A phenylalanine in a loop of the target, a bacterial RelE/ParE family toxin, offers an aromatic ring amid mostly polar neighbours. The starting design, a helical minibinder of 92 residues, gathers side chains around it.

Target: MTIEPALSPDTRLRAVFYRASDGVEPVNDFINGLTERHQAAVDDQIERVNLLTVGHPHLPFPFGSQVEGEFRELRCHFGSTLYRILYRRSRQFVVLLHMFTKRTDTIPEGEKRISRDRWEDYRKRMNEQPRTPPRAIGQDAPPRRR

Starting binder: NEEEQEEQDKSILEVLKGKRKAKSDDEIRQYIKKYMDSDDIVNFLKFLIRQIREGKNIKIATRVSNILTSSYGGKSEKIKKLVKEFLEVISQ

Co-folded model of the target and the binder:
Amino acid sequence: MTIEPALSPDTRLRAVFYRASDGVEPVNDFINGLTERHQAAVDDQIERVNLLTVGHPHLPFPFGSQVEGEFRELRCHFGSTLYRILYRRSRQFVVLLHMFTKRTDTIPEGEKRISRDRWEDYRKRMNEQPRTPPRAIGQDAPPRRR
Amino acid sequence: NEEEQEEQDKSILEVLKGKRKAKSDDEIRQYIKKYMDSDDIVNFLKFLIRQIREGKNIKIATRVSNILTSSYGGKSEKIKKLVKEFLEVISQ
Repeated sequence: MTIEPALSPDTRLRAVFYRASDGVEPVNDFINGLTERHQAAVDDQIERVNLLTVGHPHLPFPFGSQVEGEFRELRCHFGSTLYRILYRRSRQFVVLLHMFTKRTDTIPEGEKRISRDRWEDYRKRMNEQPRTPPRAIGQDAPPRRR
Repeated sequence: NEEEQEEQDKSILEVLKGKRKAKSDDEIRQYIKKYMDSDDIVNFLKFLIRQIREGKNIKIATRVSNILTSSYGGKSEKIKKLVKEFLEVISQ
């Protein structure tokens, strides 16, 4: 089956971590390396994404912003520390691709390239047939901190 | 894409208009300083100039464009170019 039904506009979005073929989840790992206060702030921002729907899929500026094409960013500010999570949607999933601390005025090209490469890896593996059965990325992701 | 960018810029303009009372220039400057990087400023100033050319939201778009150009006019070559475009638009 290569065509899936259209989603209702009321369908809730779900943030999921990009997971590399070796099982590594770079965004999850980045968050786990933060202080407890910063983890809580980032987790709160991610939870706001889970309240969005297919019909209203974006956090408003300044909490979310377009980066390029279908790529967008979540903006997490904590004092002078600026975190960015680059993401792209796959149906109801918000696939969190790359997280970094922003130390320059605008997003460096290298950070965008990482996101594009991970999206291509995600797409390739989600579109493979018959090698890999389809599965929801969230089913395989380690649980985030409660 | 350009539709998502325009929707974002429209929503920013609505915030800057204020709700119960107009925001002061200082409130607008503080919002821009806190939340907008140079790419955001470039995109928003392009949007504001387009609004003025189309005869939409002229008062607020001109006011915010004046704030952006006076505060950030020398920050990058892209913004310098937009300053020239803004000055051209308002001189007509």

The ring belongs to Phe61. Each round makes substitutions in the parent, the best design so far, and is judged against it. All structures and outcomes here are computational predictions, and none has been measured experimentally.

The first round changes binder glutamine 8 to arginine, and the design ranks far lower. From the first helix, Gln8 rests against target Phe61 and Ser65 and hydrogen-bonds to the serine. The variant cannot be placed reliably, perhaps because a long, positive side chain fits poorly there.

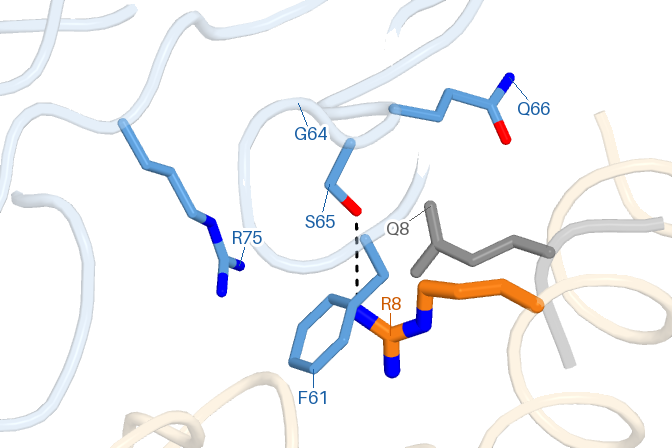
Glutamine 8 to arginine near target Phe61, Ser65 and Gln66, with the old side chain gray, the new one orange and target residues blue. In every panel, a dashed line is a polar contact in that particular model; the discussion ignores those that don't recur across predictions.

Changing serine 38 to phenylalanine, in the binder's third helix, sharply reduces predicted binding. Ser38 hydrogen-bonds to target Asp105 through both backbone and side chain. Phenylalanine swaps the hydroxyl for bulk, which may be why no convincing complex emerges.

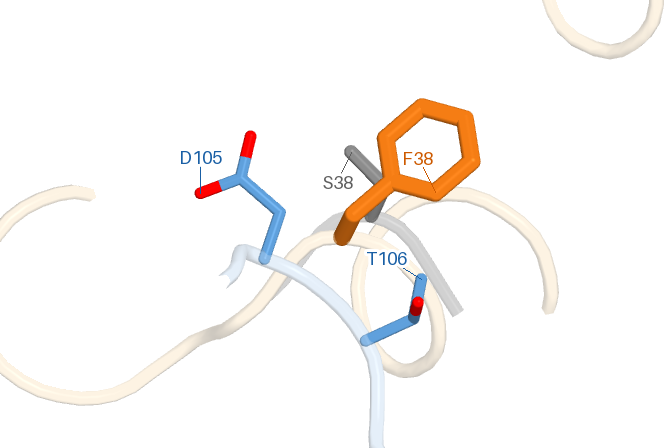
Serine 38 to phenylalanine beside target Asp105 and Thr106.

Next comes aspartate 37 to lysine, which ranks far lower. This binder loop residue forms a salt bridge with target Lys102 and lies against Asp105 and Thr106. Reversing its charge probably turns attraction into repulsion, and the binding mode becomes uncertain.

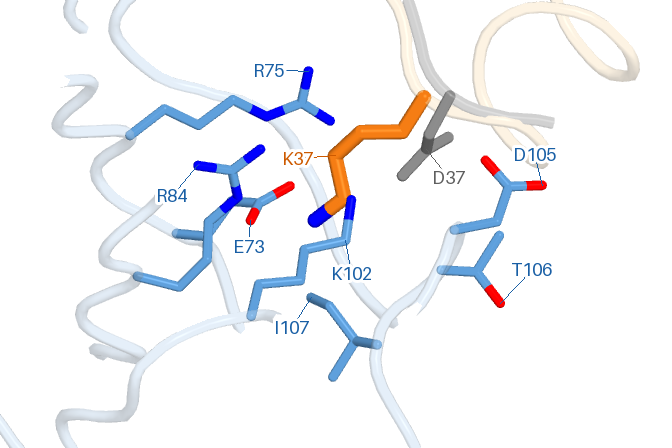
Aspartate 37 to lysine, overlaid on the parent's pose, near target Lys102, Asp105 and Thr106.

With aspartate 39 to histidine in the binder's third helix, predicted binding is essentially unchanged. Asp39 leans on target Thr106, whereas histidine only grazes Gln66, Val67 and Thr106. The negative charge seems dispensable, but the parent stays.

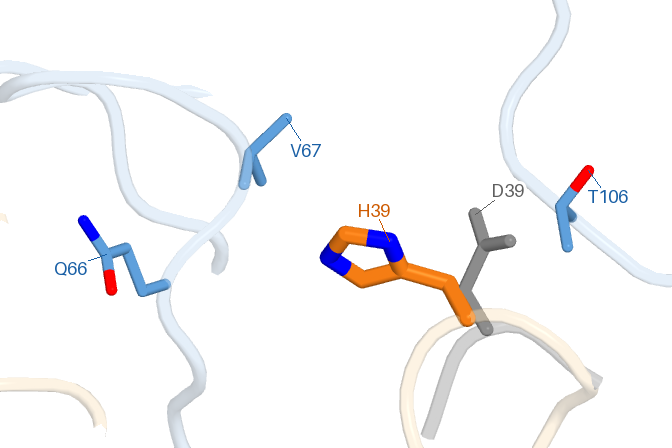
Aspartate 39 to histidine with target Gln66, Val67 and Thr106.

A substitution in the binder's second helix, tyrosine 31 to leucine, drops the design far down the ranking. Tyr31 meets target Phe61, and the variant has no dependable pose. Leucine is hydrophobic but may lack the reach and flat face this contact needs.

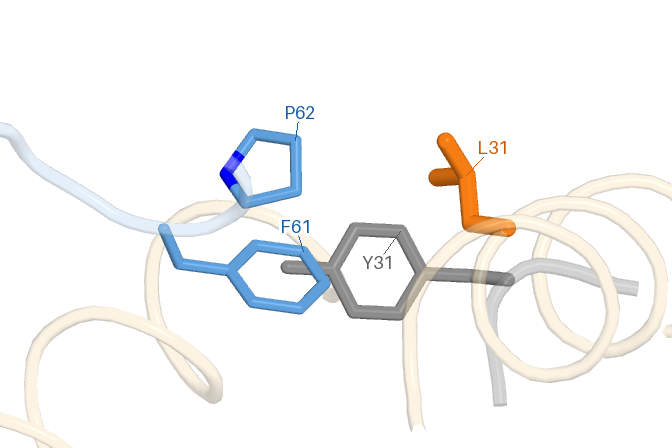
Tyrosine 31 to leucine near target Phe61 and Pro62.

The next round pairs glutamine 8 to histidine with aspartate 37 to proline, and predicted binding is greatly reduced. The binder's hydrogen bond to target Ser65 is put at risk and the acid facing Lys102 is removed. The model finds no trustworthy arrangement, and either substitution could be responsible.

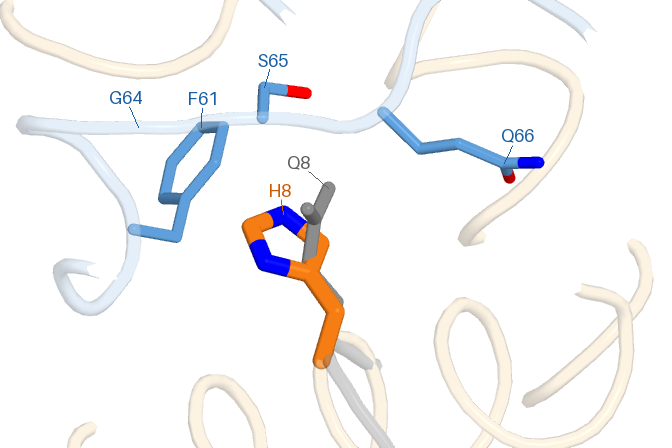
Glutamine 8 to histidine, overlaid on the parent's pose, near target Phe61, Ser65 and Gln66.

Isoleucine 12 to leucine, in the binder's first helix, ranks much lower. Ile12 sits against target Phe61. Leucine merely moves a branch, yet the placement becomes unreliable. Exact shape may matter, though the contacts do not explain so large an effect.

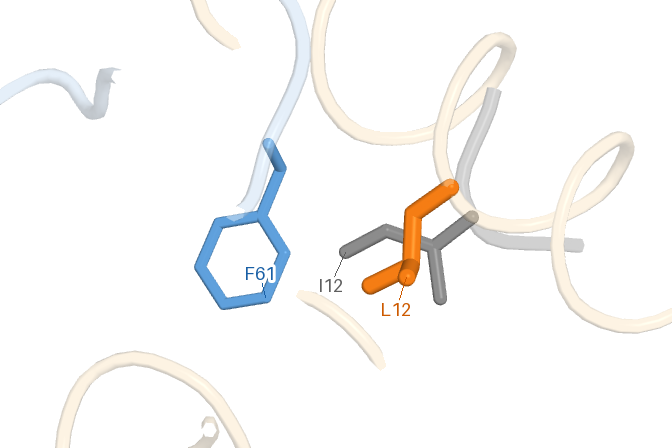
Isoleucine 12 to leucine beside target Phe61.

Predicted binding is reduced by tyrosine 35 to threonine. From the binder's second helix, Tyr35 covers target Phe61 and Pro62 while its backbone hydrogen-bonds to Arg75. The variant's pose is uncertain, but threonine is presumably too short to replace that ring.

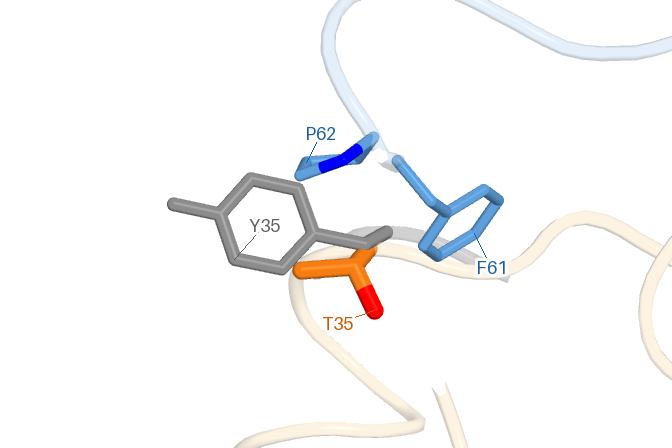
Tyrosine 35 to threonine near target Phe61 and Pro62.

Taking binder aspartate 39 to glycine ranks far lower. No side chain remains to meet target Thr106, and no reliable complex is found. Since histidine is tolerated with little contact, the likelier cause is glycine loosening the start of the third helix.

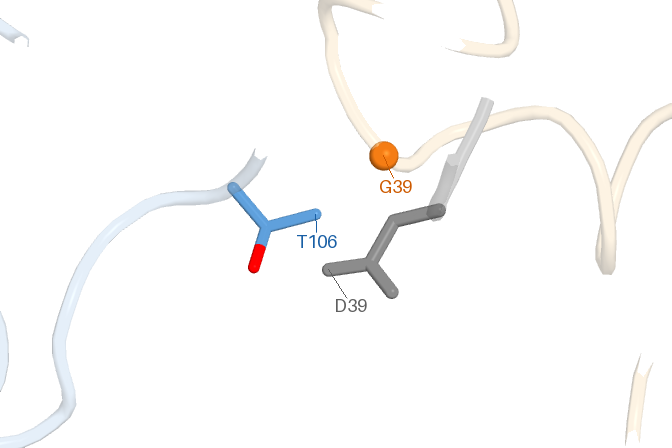
Aspartate 39 to glycine, overlaid on the parent's pose, beside target Thr106.

Binder glutamine 8 to glutamate improves predicted binding. Glu8 keeps the packing on target Phe61 and Ser65 and the hydrogen bond to Ser65, and adds one to the backbone of Gln66. A carboxylate of nearly the same shape is probably a better acceptor for this stretch of strand. This design becomes the parent.

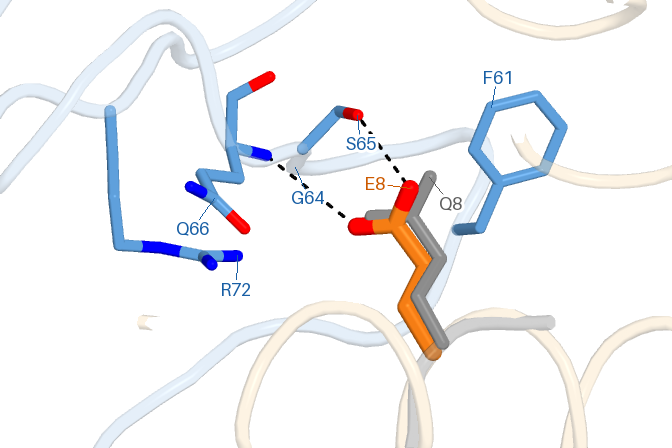
Glutamine 8 to glutamate with target Phe61, Ser65, Gln66 and Arg72.

With aspartate 40 to glutamine in the binder's third helix, the design ranks higher. Asp40 touches target Phe61 and forms a salt bridge with Arg75; Gln40 instead hydrogen-bonds to Ser65 and Glu73. Binder Gln5 also gains a backbone hydrogen bond to target Gln66. A neutral amide, able to donate as well as accept, may suit this spot better than an acid. Gln40 is carried forward.

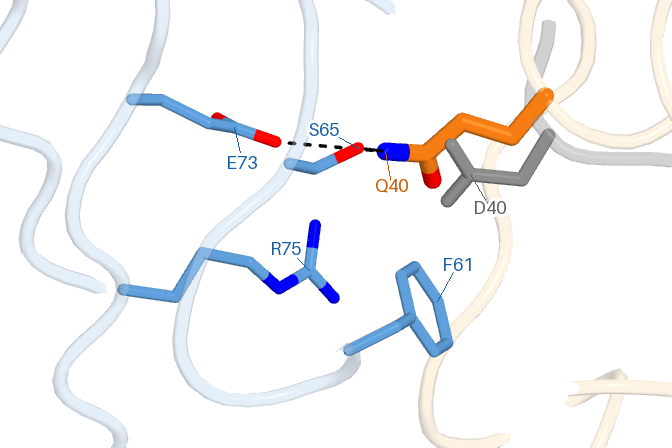
Aspartate 40 to glutamine among target Phe61, Ser65, Glu73 and Arg75.

Glutamate 4 to aspartate and glutamine 40 to asparagine arrive together, and predicted binding is improved. In the binder's first helix, Glu4 packs and hydrogen-bonds with target His58 and forms a salt bridge with Arg72. Asp4 gives up those bonds and rests on His58 and Gln66, still near the like charge of target Glu70. Asn40 leaves Ser65 and Glu73 to touch Phe61 and hydrogen-bond to Arg75, and binder Gln5 loses its bond to Gln66. The credit cannot be divided, and both substitutions enter the parent.

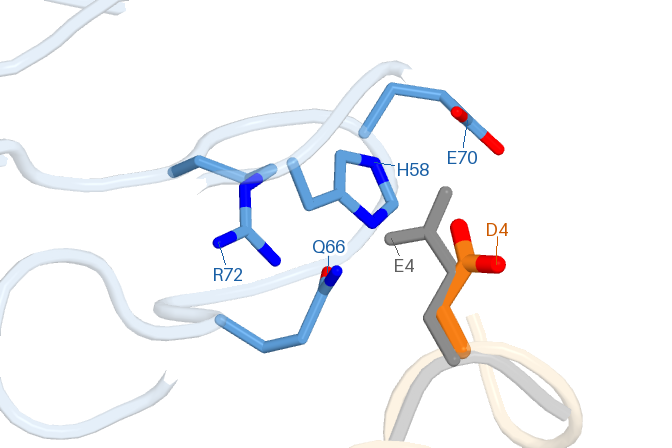
Glutamate 4 to aspartate with target His58, Gln66, Glu70 and Arg72.

Combining glutamate 8 to glutamine with serine 38 to arginine ranks far lower. The binder loses the carboxylate that reaches the backbone of target Gln66 and the hydroxyl that bonds to Asp105, leaving no credible pose. Glutamine 8 is workable in the starting design, so bulk at 38 is suspect, though not isolated.

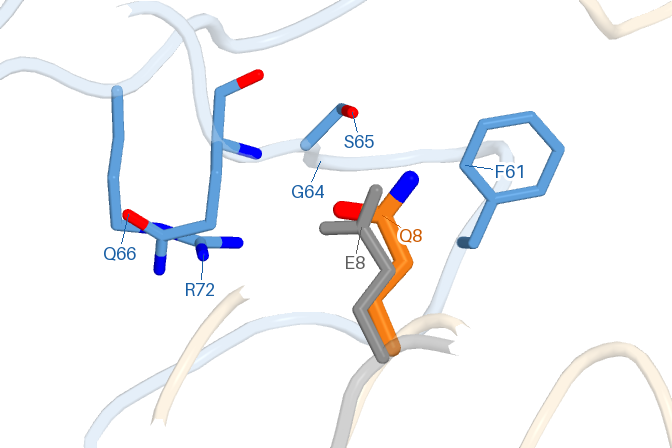
Glutamate 8 to glutamine, overlaid on the parent's pose, near target Phe61, Ser65 and Gln66.

When binder aspartate 4 goes to serine, predicted binding is reduced. Ser4 hydrogen-bonds to target Arg72, and binder Gln5 regains its bond to Gln66, but the packing of position 4 on His58 and Gln66 disappears. That packing may be worth more than the new bonds.

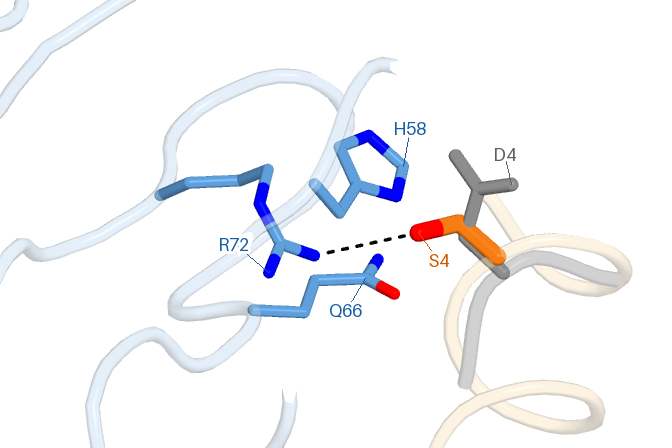
Aspartate 4 to serine near target His58, Gln66 and Arg72.

Binder glutamate 8 to arginine ranks far lower. Arginine cannot accept hydrogen bonds from target Ser65 and Gln66 as the carboxylate can, and again it yields no reliable placement. Length and positive charge both seem unwelcome.

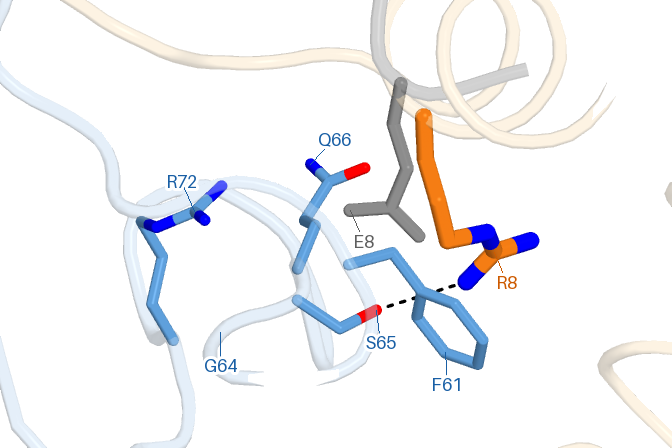
Glutamate 8 to arginine near target Phe61, Ser65, Gln66 and Arg72.

Changing binder asparagine 40 to aspartate reduces predicted binding. Contact with target Phe61 remains, and the hydrogen bond to Arg75 becomes a salt bridge. With shape nearly constant, charge is the likely cost, perhaps because it is partly buried beside the ring or close to the binder's own Asp37 and Asp39.

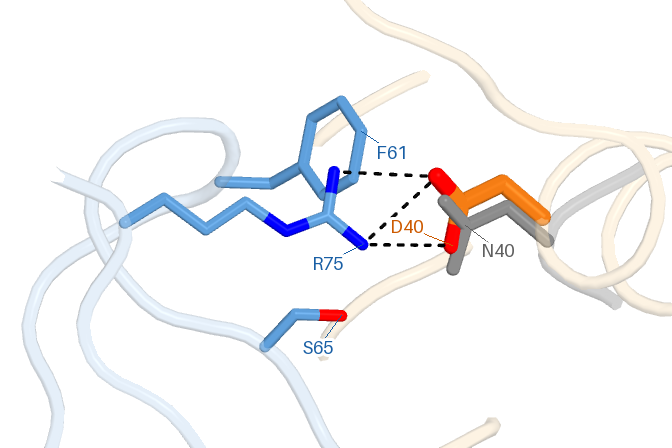
Asparagine 40 to aspartate with target Phe61, Ser65 and Arg75.

The best design overall carries Asp4, Glu8 and Asn40. It ranks far higher than the start, and its interface is predicted with confidence.

Final binder: NEEDQEEEDKSILEVLKGKRKAKSDDEIRQYIKKYMDSDNIVNFLKFLIRQIREGKNIKIATRVSNILTSSYGGKSEKIKKLVKEFLEVISQ

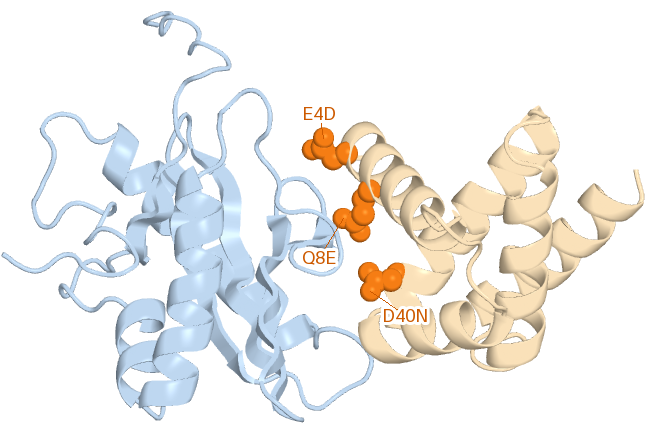
The final complex, target pale blue and binder pale orange, with side chains that differ from the start as orange spheres.

The predictions favor a binder that surrounds target Phe61 with Ile12, Tyr31, Tyr35 and Met36. The aromatics should stay large and the isoleucine should keep its shape; the methionine is untested. Beside this cluster, they favor glutamate at 8 for the target's Ser65 and Gln66 backbone, a neutral amide at 40, and aspartate over serine at 4, against His58 and Gln66. Toward the target's Lys102 and Asp105, they favor an acid at 37 and a small hydrogen-bonding side chain at 38. Position 39 accepts aspartate or histidine. The choices to avoid are positive charge at 8 or 37, bulk at 38, glycine at 39 and aspartate at 40, despite its salt bridge.